Antibody substitutions at the surface of PqqD

A lone tyrosine is the only aromatic residue in this site on PqqD, an actinomycete peptide chaperone of pyrroloquinoline quinone biosynthesis. Around it lie small residues and several acidic side chains. Every structure and binding effect described here is computed, and none is measured.

Target: MERPVLGRGVRLIYDKTRQTHVVLHPEGVLVPNRTAVSVLELCDGVTTVPGIAEALGATYAGVREEEVGAVLARLAENGVVRWT

Starting antibody Fv: VH: QVQLQQSDAELVKPGASVKISCKASGYTGKVLFFHWVKQKPEQGLEWIGYIRTNTGTTKYNEKFKGKATLTADKSSSTAYMQLNSLTSEDSAVYFCKMVHPNYWGQGTTLTVSS VL: DIVMTQSQKFMSTSLGNRVSVTCKASQNLEFHVAWFQQKPGQSPKTLIYSLSKRKSGVPDRFTGSGSGTDFTLTINNVQSEDLAEYFCQQNLLHPLTFGGGTKLEIK

Antibody residues are marked HC (heavy chain) or LC (light chain) and numbered sequentially along each; unmarked residues, such as that tyrosine, Tyr60, are the target's. Each mutant is built from and compared with the incumbent, the best design so far.

Mutant 1. HC Gly29 has no steady contact, while LC Phe31 rests against Arg64. What do HC G29A and LC F31Y do? Result: predicted affinity is higher, and this becomes the incumbent. HC Ala29 stays clear of the target, and LC Tyr31 grazes Val63 through Glu66. Its hydroxyl may suit that polar stretch, though neither substitution is tested alone.

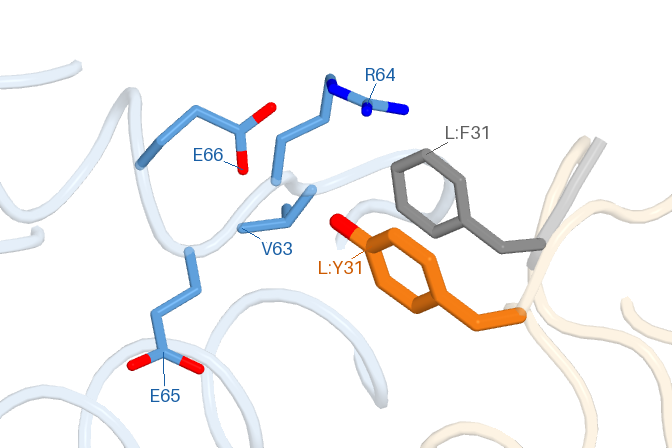
LC F31Y beside Val63 through Glu66, with the old side chain gray, the new one orange and target residues blue. Throughout, dashed lines are the polar contacts of just the one model drawn; a bond that most other predictions lack is treated as absent in the text.

Mutant 2. LC Tyr31 skims that stretch, and LC Leu92 hydrogen-bonds to Gly62, backbone to backbone. How does LC Y31T/L92D fare? Result: predicted affinity is much lower, with no reliable binding geometry. Threonine may lack reach, and aspartate may be unwelcome on an acidic surface.

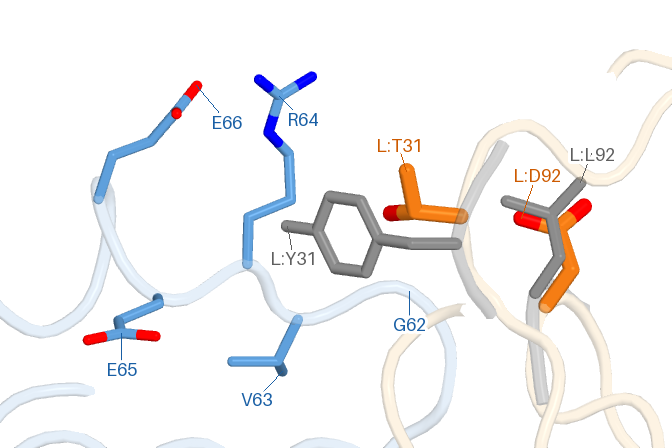
LC Y31T/L92D near Gly62 through Glu66.

Mutant 3. HC Phe33 lies against Thr59 and Tyr60. What happens with HC F33H plus LC Y31N, beside Arg64? Result: predicted affinity falls far lower, and placement is uncertain. Losing two large aromatic faces is a plausible cause.

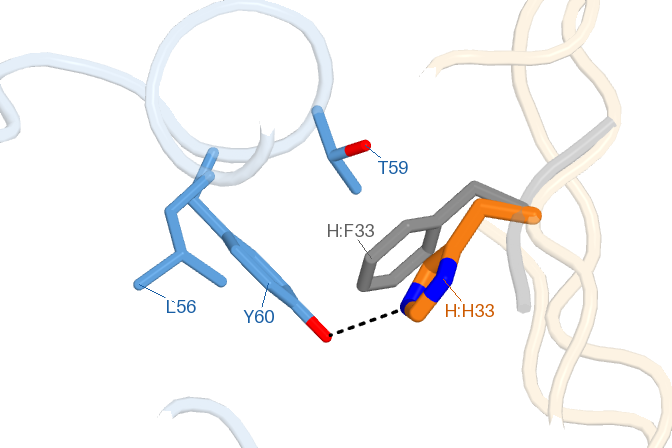
HC F33H with Leu56, Thr59 and Tyr60.

Mutant 4. HC Leu32 touches Glu41 and Leu42, HC Val99 meets Ala55 and Ala58, and LC Leu93 brushes Ala61. What about HC L32I/V99F with LC L93T? Result: much lower predicted affinity, without a dependable complex. Phenylalanine may be too bulky against the helix's alanines.

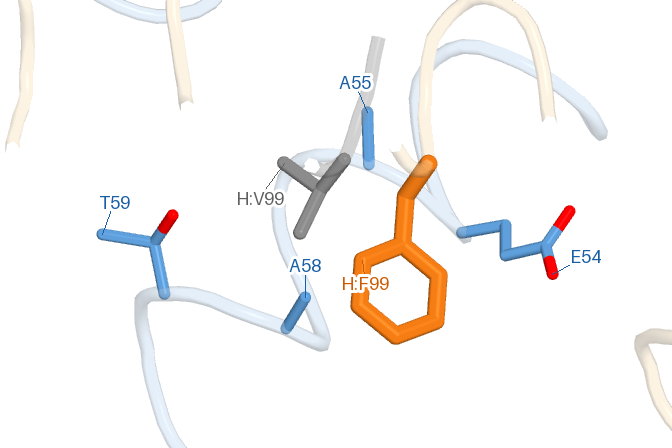
HC V99F facing Glu54, Ala55, Ala58 and Thr59.

Mutant 5. LC Tyr49, in the framework, leans on Glu54, and LC Tyr31 borders Arg64. Where does LC Y31V/Y49P lead? Result: predicted affinity is far lower, and the model cannot settle the antibody's position. Two rings disappear, and proline may distort the framework strand.

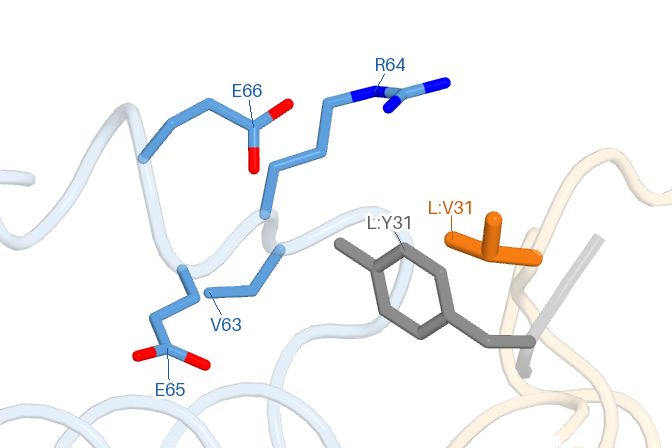
LC Y31V alongside Val63 through Glu66.

Mutant 6. HC Leu32 meets Glu41 and Leu42, LC Tyr31 grazes Glu66, and LC Leu92 bonds to Gly62. What follows from HC L32P with LC Y31F/L92K? Result: predicted affinity is much lower. HC Pro32 retains only Leu42, and LC Phe31 has no steady partner. The Gly62 bond survives and HC Arg52 gains one to Tyr60, apparently too little compensation.

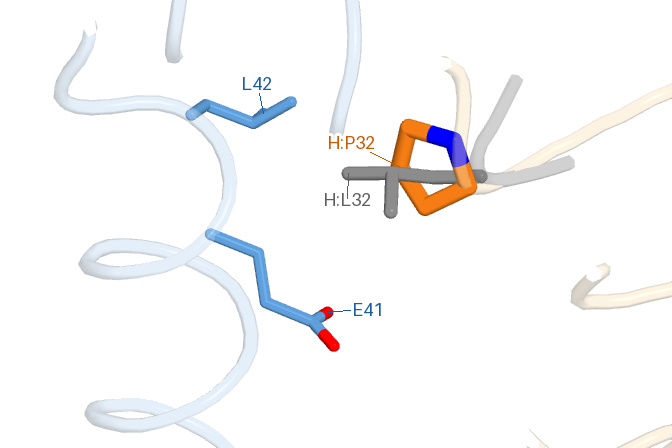
HC L32P next to Glu41 and Leu42.

Mutant 7. HC Thr55 just reaches His21, and LC His32 sits against Gly62. How do HC T55W and LC H32R compare? Result: far lower predicted affinity, with no trustworthy docking. Both replacements are larger and may crowd the interface; arginine might also repel Arg64.

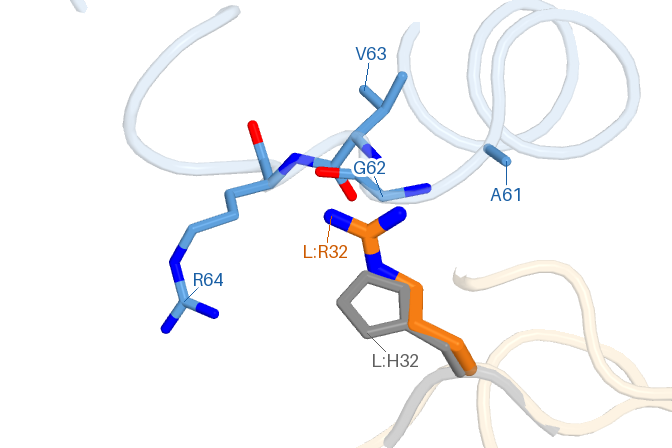
LC H32R laid onto the incumbent's pose, near Ala61 through Arg64.

Mutant 8. HC Leu32 and HC Phe33 together cover Glu41, Leu42, Thr59 and Tyr60. What does HC L32R/F33M bring? Result: predicted affinity is lower. HC Arg32 finds no steady partner, despite Glu41 nearby. HC Met33 touches Leu42 and Thr59 but misses Tyr60, suggesting that a flexible chain replaces the ring imperfectly.

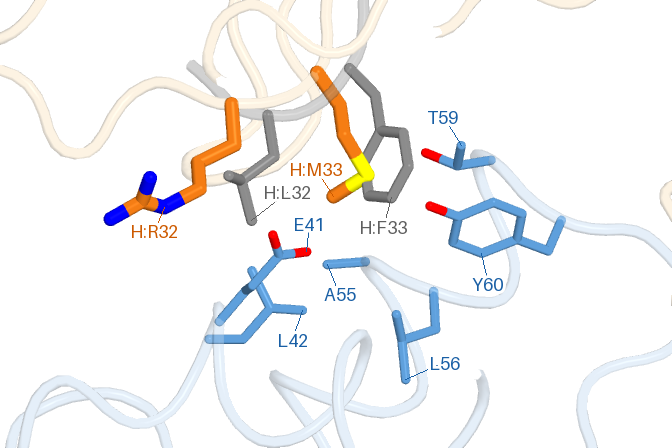
HC L32R/F33M among Glu41, Leu42, Thr59 and Tyr60.

Mutant 9. HC His100 contacts Leu42 and Ala55 and hydrogen-bonds to Thr47, while LC Leu96 brushes Ala58 and Ala61. What comes of HC H100P with LC L96F? Result: predicted affinity is much higher, giving a new incumbent. LC Phe96 spans Ala58 through Ala61, and HC Pro100 still touches Thr47 and Ala55. HC Lys30 gains Asp44 and Val46, while HC Leu32 and HC Asn54 lose contacts around Glu41. The ring probably fills space, and proline may stiffen its loop.

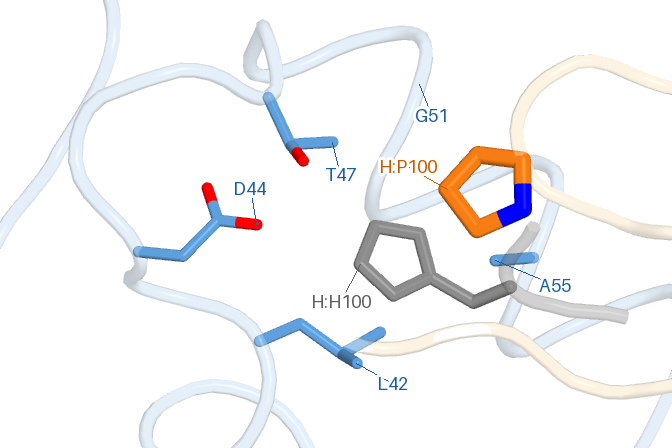
HC H100P near Leu42, Thr47 and Ala55.

Mutant 10. HC Phe33 now touches Leu42, Ala55, Thr59 and Tyr60; HC Arg52 forms a salt bridge with Glu41; LC Tyr31 hydrogen-bonds to Glu66. What of HC F33I/R52G with LC Y31M? Result: predicted affinity drops far lower. HC Ile33 keeps only Thr59, and the other two lose steady contact. Packing and charge pairing vanish together, probably outweighing a new bridge between LC Lys53 and Glu65.

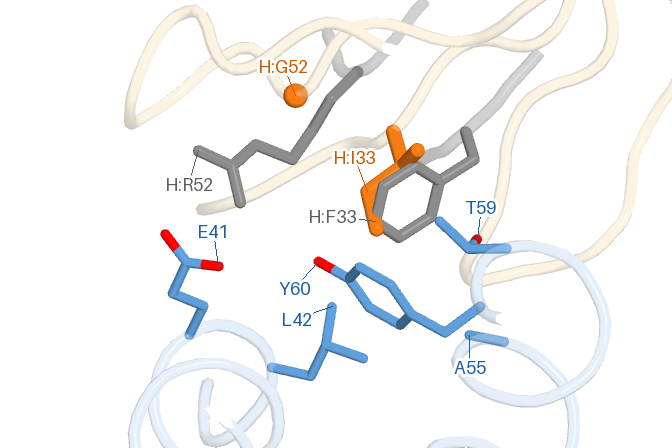
HC F33I/R52G with Glu41, Leu42, Thr59 and Tyr60.

Mutant 11. HC Arg52 pairs with Glu41, HC Val99 meets Glu54, Ala55 and Ala58, and LC Leu92 bonds to Gly62. What do HC R52K/V99L and LC L92M yield? Result: higher predicted affinity, so this takes over as incumbent. The salt bridge, alanine contacts and backbone bond persist. HC Leu32 regains Leu42, HC Asn54 regains Glu41 and HC Phe33 adds Leu56, though HC Lys30 loosens. The fit may be subtly better.

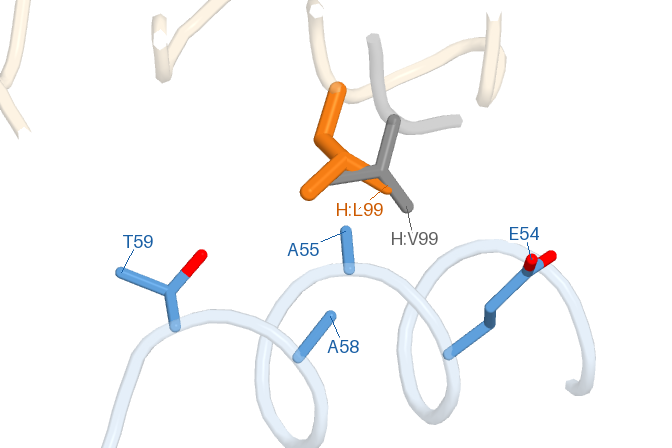
HC V99L against Glu54, Ala55, Ala58 and Thr59.

Mutant 12. LC Glu30 pairs with Arg64, and LC Asn91 hydrogen-bonds to the backbones of Gly57 and Gly62. How does shortening both, LC E30D/N91S, turn out? Result: predicted affinity is about unchanged, and the incumbent stays. Aspartate preserves the salt bridge. The Gly57 bond goes, perhaps offset by LC Lys55 pairing with Glu54.

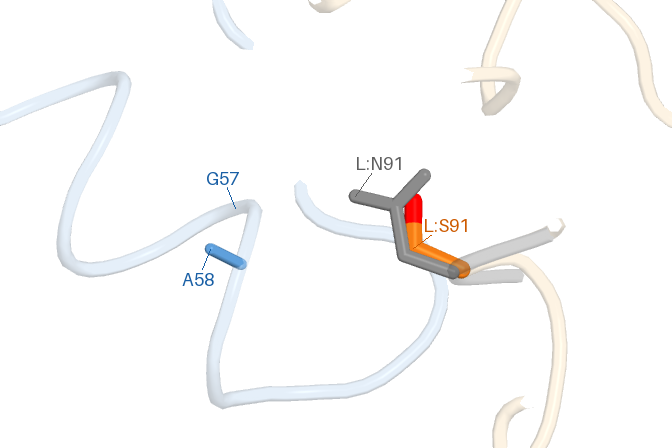
LC N91S near Gly57 and Ala58.

Mutant 13. HC His35 and LC His94 hydrogen-bond to Thr59, and LC Tyr31 to Glu65 and Glu66. What happens with HC H35Y and LC Y31E/H94F? Result: predicted affinity is much lower. HC Tyr35 bonds to Ala55 and Thr59, but neighbours lose contact with Leu56, Ala58 and Tyr60, suggesting crowding. LC Glu31 pairs with Arg64 yet abandons the glutamates, which may repel it. LC Phe94 loses the Thr59 bond.

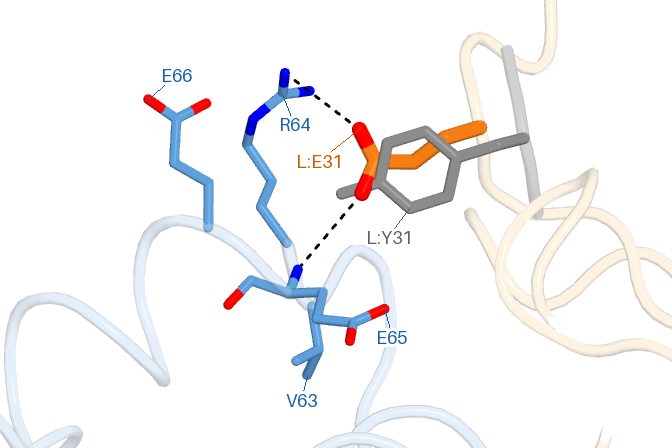
LC Y31E beside Val63 through Glu66.

Mutant 14. HC Lys52 pairs with Glu41, LC Met92 bonds to Gly62, and LC Phe96 covers Ala58, Thr59 and Ala61. Where do HC K52R and LC M92E/F96L land? Result: lower predicted affinity. The bridge and backbone bond remain, but LC Leu96 merely grazes Ala58. This supports the ring's value, although the added negative charge could also matter.

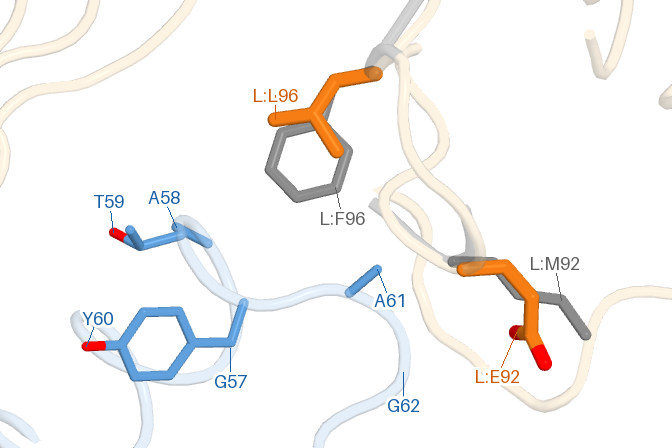
LC M92E/F96L along Gly57 through Gly62.

Mutant 15. HC Leu32 touches Leu42, and HC His35 bonds to Thr59. What does HC L32Y/H35T do? Result: predicted affinity holds roughly level, leaving the incumbent in place. HC Tyr32 reaches Glu41 and Leu42, possibly balancing HC Thr35's loss of Thr59.

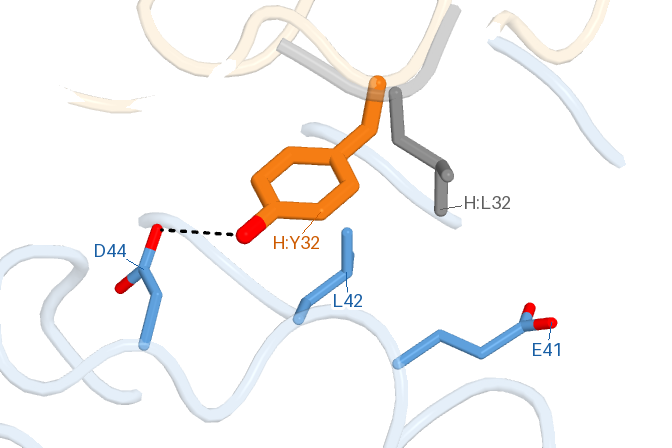
HC L32Y near Glu41, Leu42 and Asp44.

Mutant 16. HC Phe33 covers Leu56, Thr59 and Tyr60; LC His94 bonds to Thr59's backbone and touches Tyr60 and Ala61. How about HC F33Y with LC H94F? Result: predicted affinity is similar, and neither is kept. HC Tyr33 trades Leu56 for a hydrogen bond to Tyr60, while LC Phe94 loses its bond but keeps its packing. Rings seem sufficient at both positions.

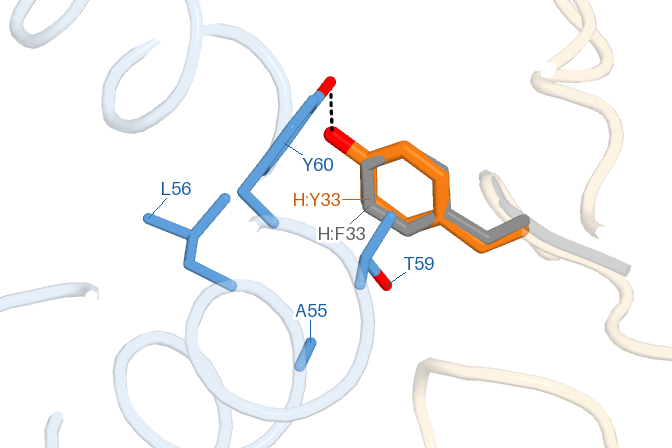
HC F33Y with Ala55, Leu56, Thr59 and Tyr60.

Mutant 17. LC His32, LC Asn91 and LC His94 line the stretch from Gly57 to Gly62. What is the effect of LC H32N/N91S/H94F? Result: essentially unchanged predicted affinity, so the incumbent remains. LC Asn32 adds a bond to Val63's backbone, LC Ser91 keeps both bonds, and LC Phe94 keeps only its packing. LC Tyr31 loses its contacts; why that costs so little is unclear.

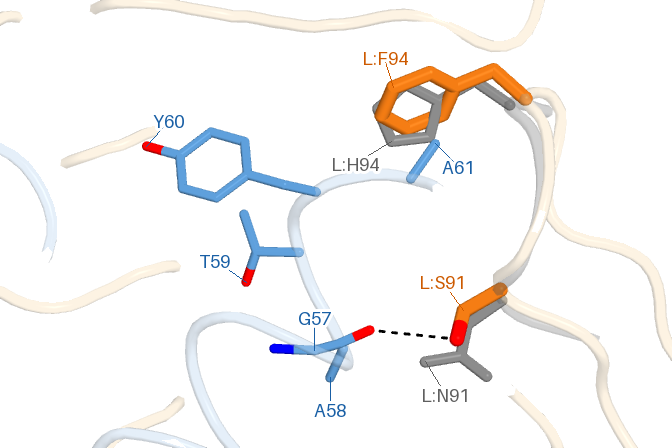
LC N91S/H94F along Gly57 through Ala61.

The best design is mutant 11, carrying HC G29A/R52K/V99L/H100P and LC F31Y/L92M/L96F. Its modelled interface is confident and its predicted affinity far higher than the start's.

Final sequence: VH: QVQLQQSDAELVKPGASVKISCKASGYTAKVLFFHWVKQKPEQGLEWIGYIKTNTGTTKYNEKFKGKATLTADKSSSTAYMQLNSLTSEDSAVYFCKMLPPNYWGQGTTLTVSS VL: DIVMTQSQKFMSTSLGNRVSVTCKASQNLEYHVAWFQQKPGQSPKTLIYSLSKRKSGVPDRFTGSGSGTDFTLTINNVQSEDLAEYFCQQNMLHPFTFGGGTKLEIK

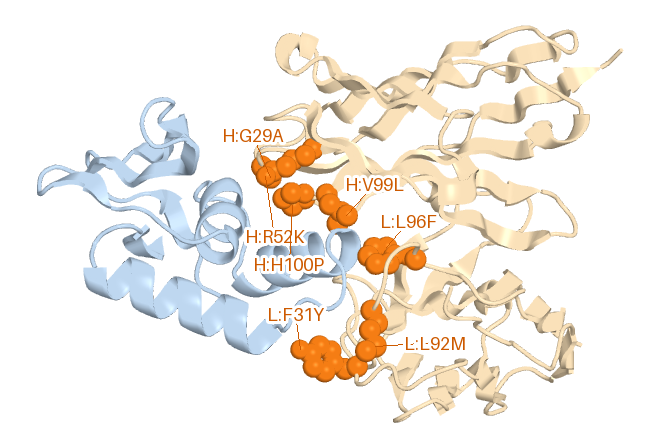
The final complex, target pale blue and antibody pale orange, with changed side chains as orange spheres.

What does this target want? The predictions favor aromatic cover over Ala58 through Ala61: phenylalanine or tyrosine at HC 33, phenylalanine at LC 96, and a ring at LC 94. They favor leucine at HC 99 and proline at HC 100 against Ala55, a positive residue at HC 52 for Glu41, and an acid at LC 30 for Arg64. Small polar residues at LC 91 and uncharged ones at LC 92 suit the backbone bonds to Gly62. Tyrosine is preferred at LC 31, where every replacement comes with lower predicted affinity.

The predictions discourage extra bulk at HC 35, HC 99 and LC 32, charge at LC 92, and proline at LC 49. Because every mutant combines substitutions, each of these preferences remains an inference.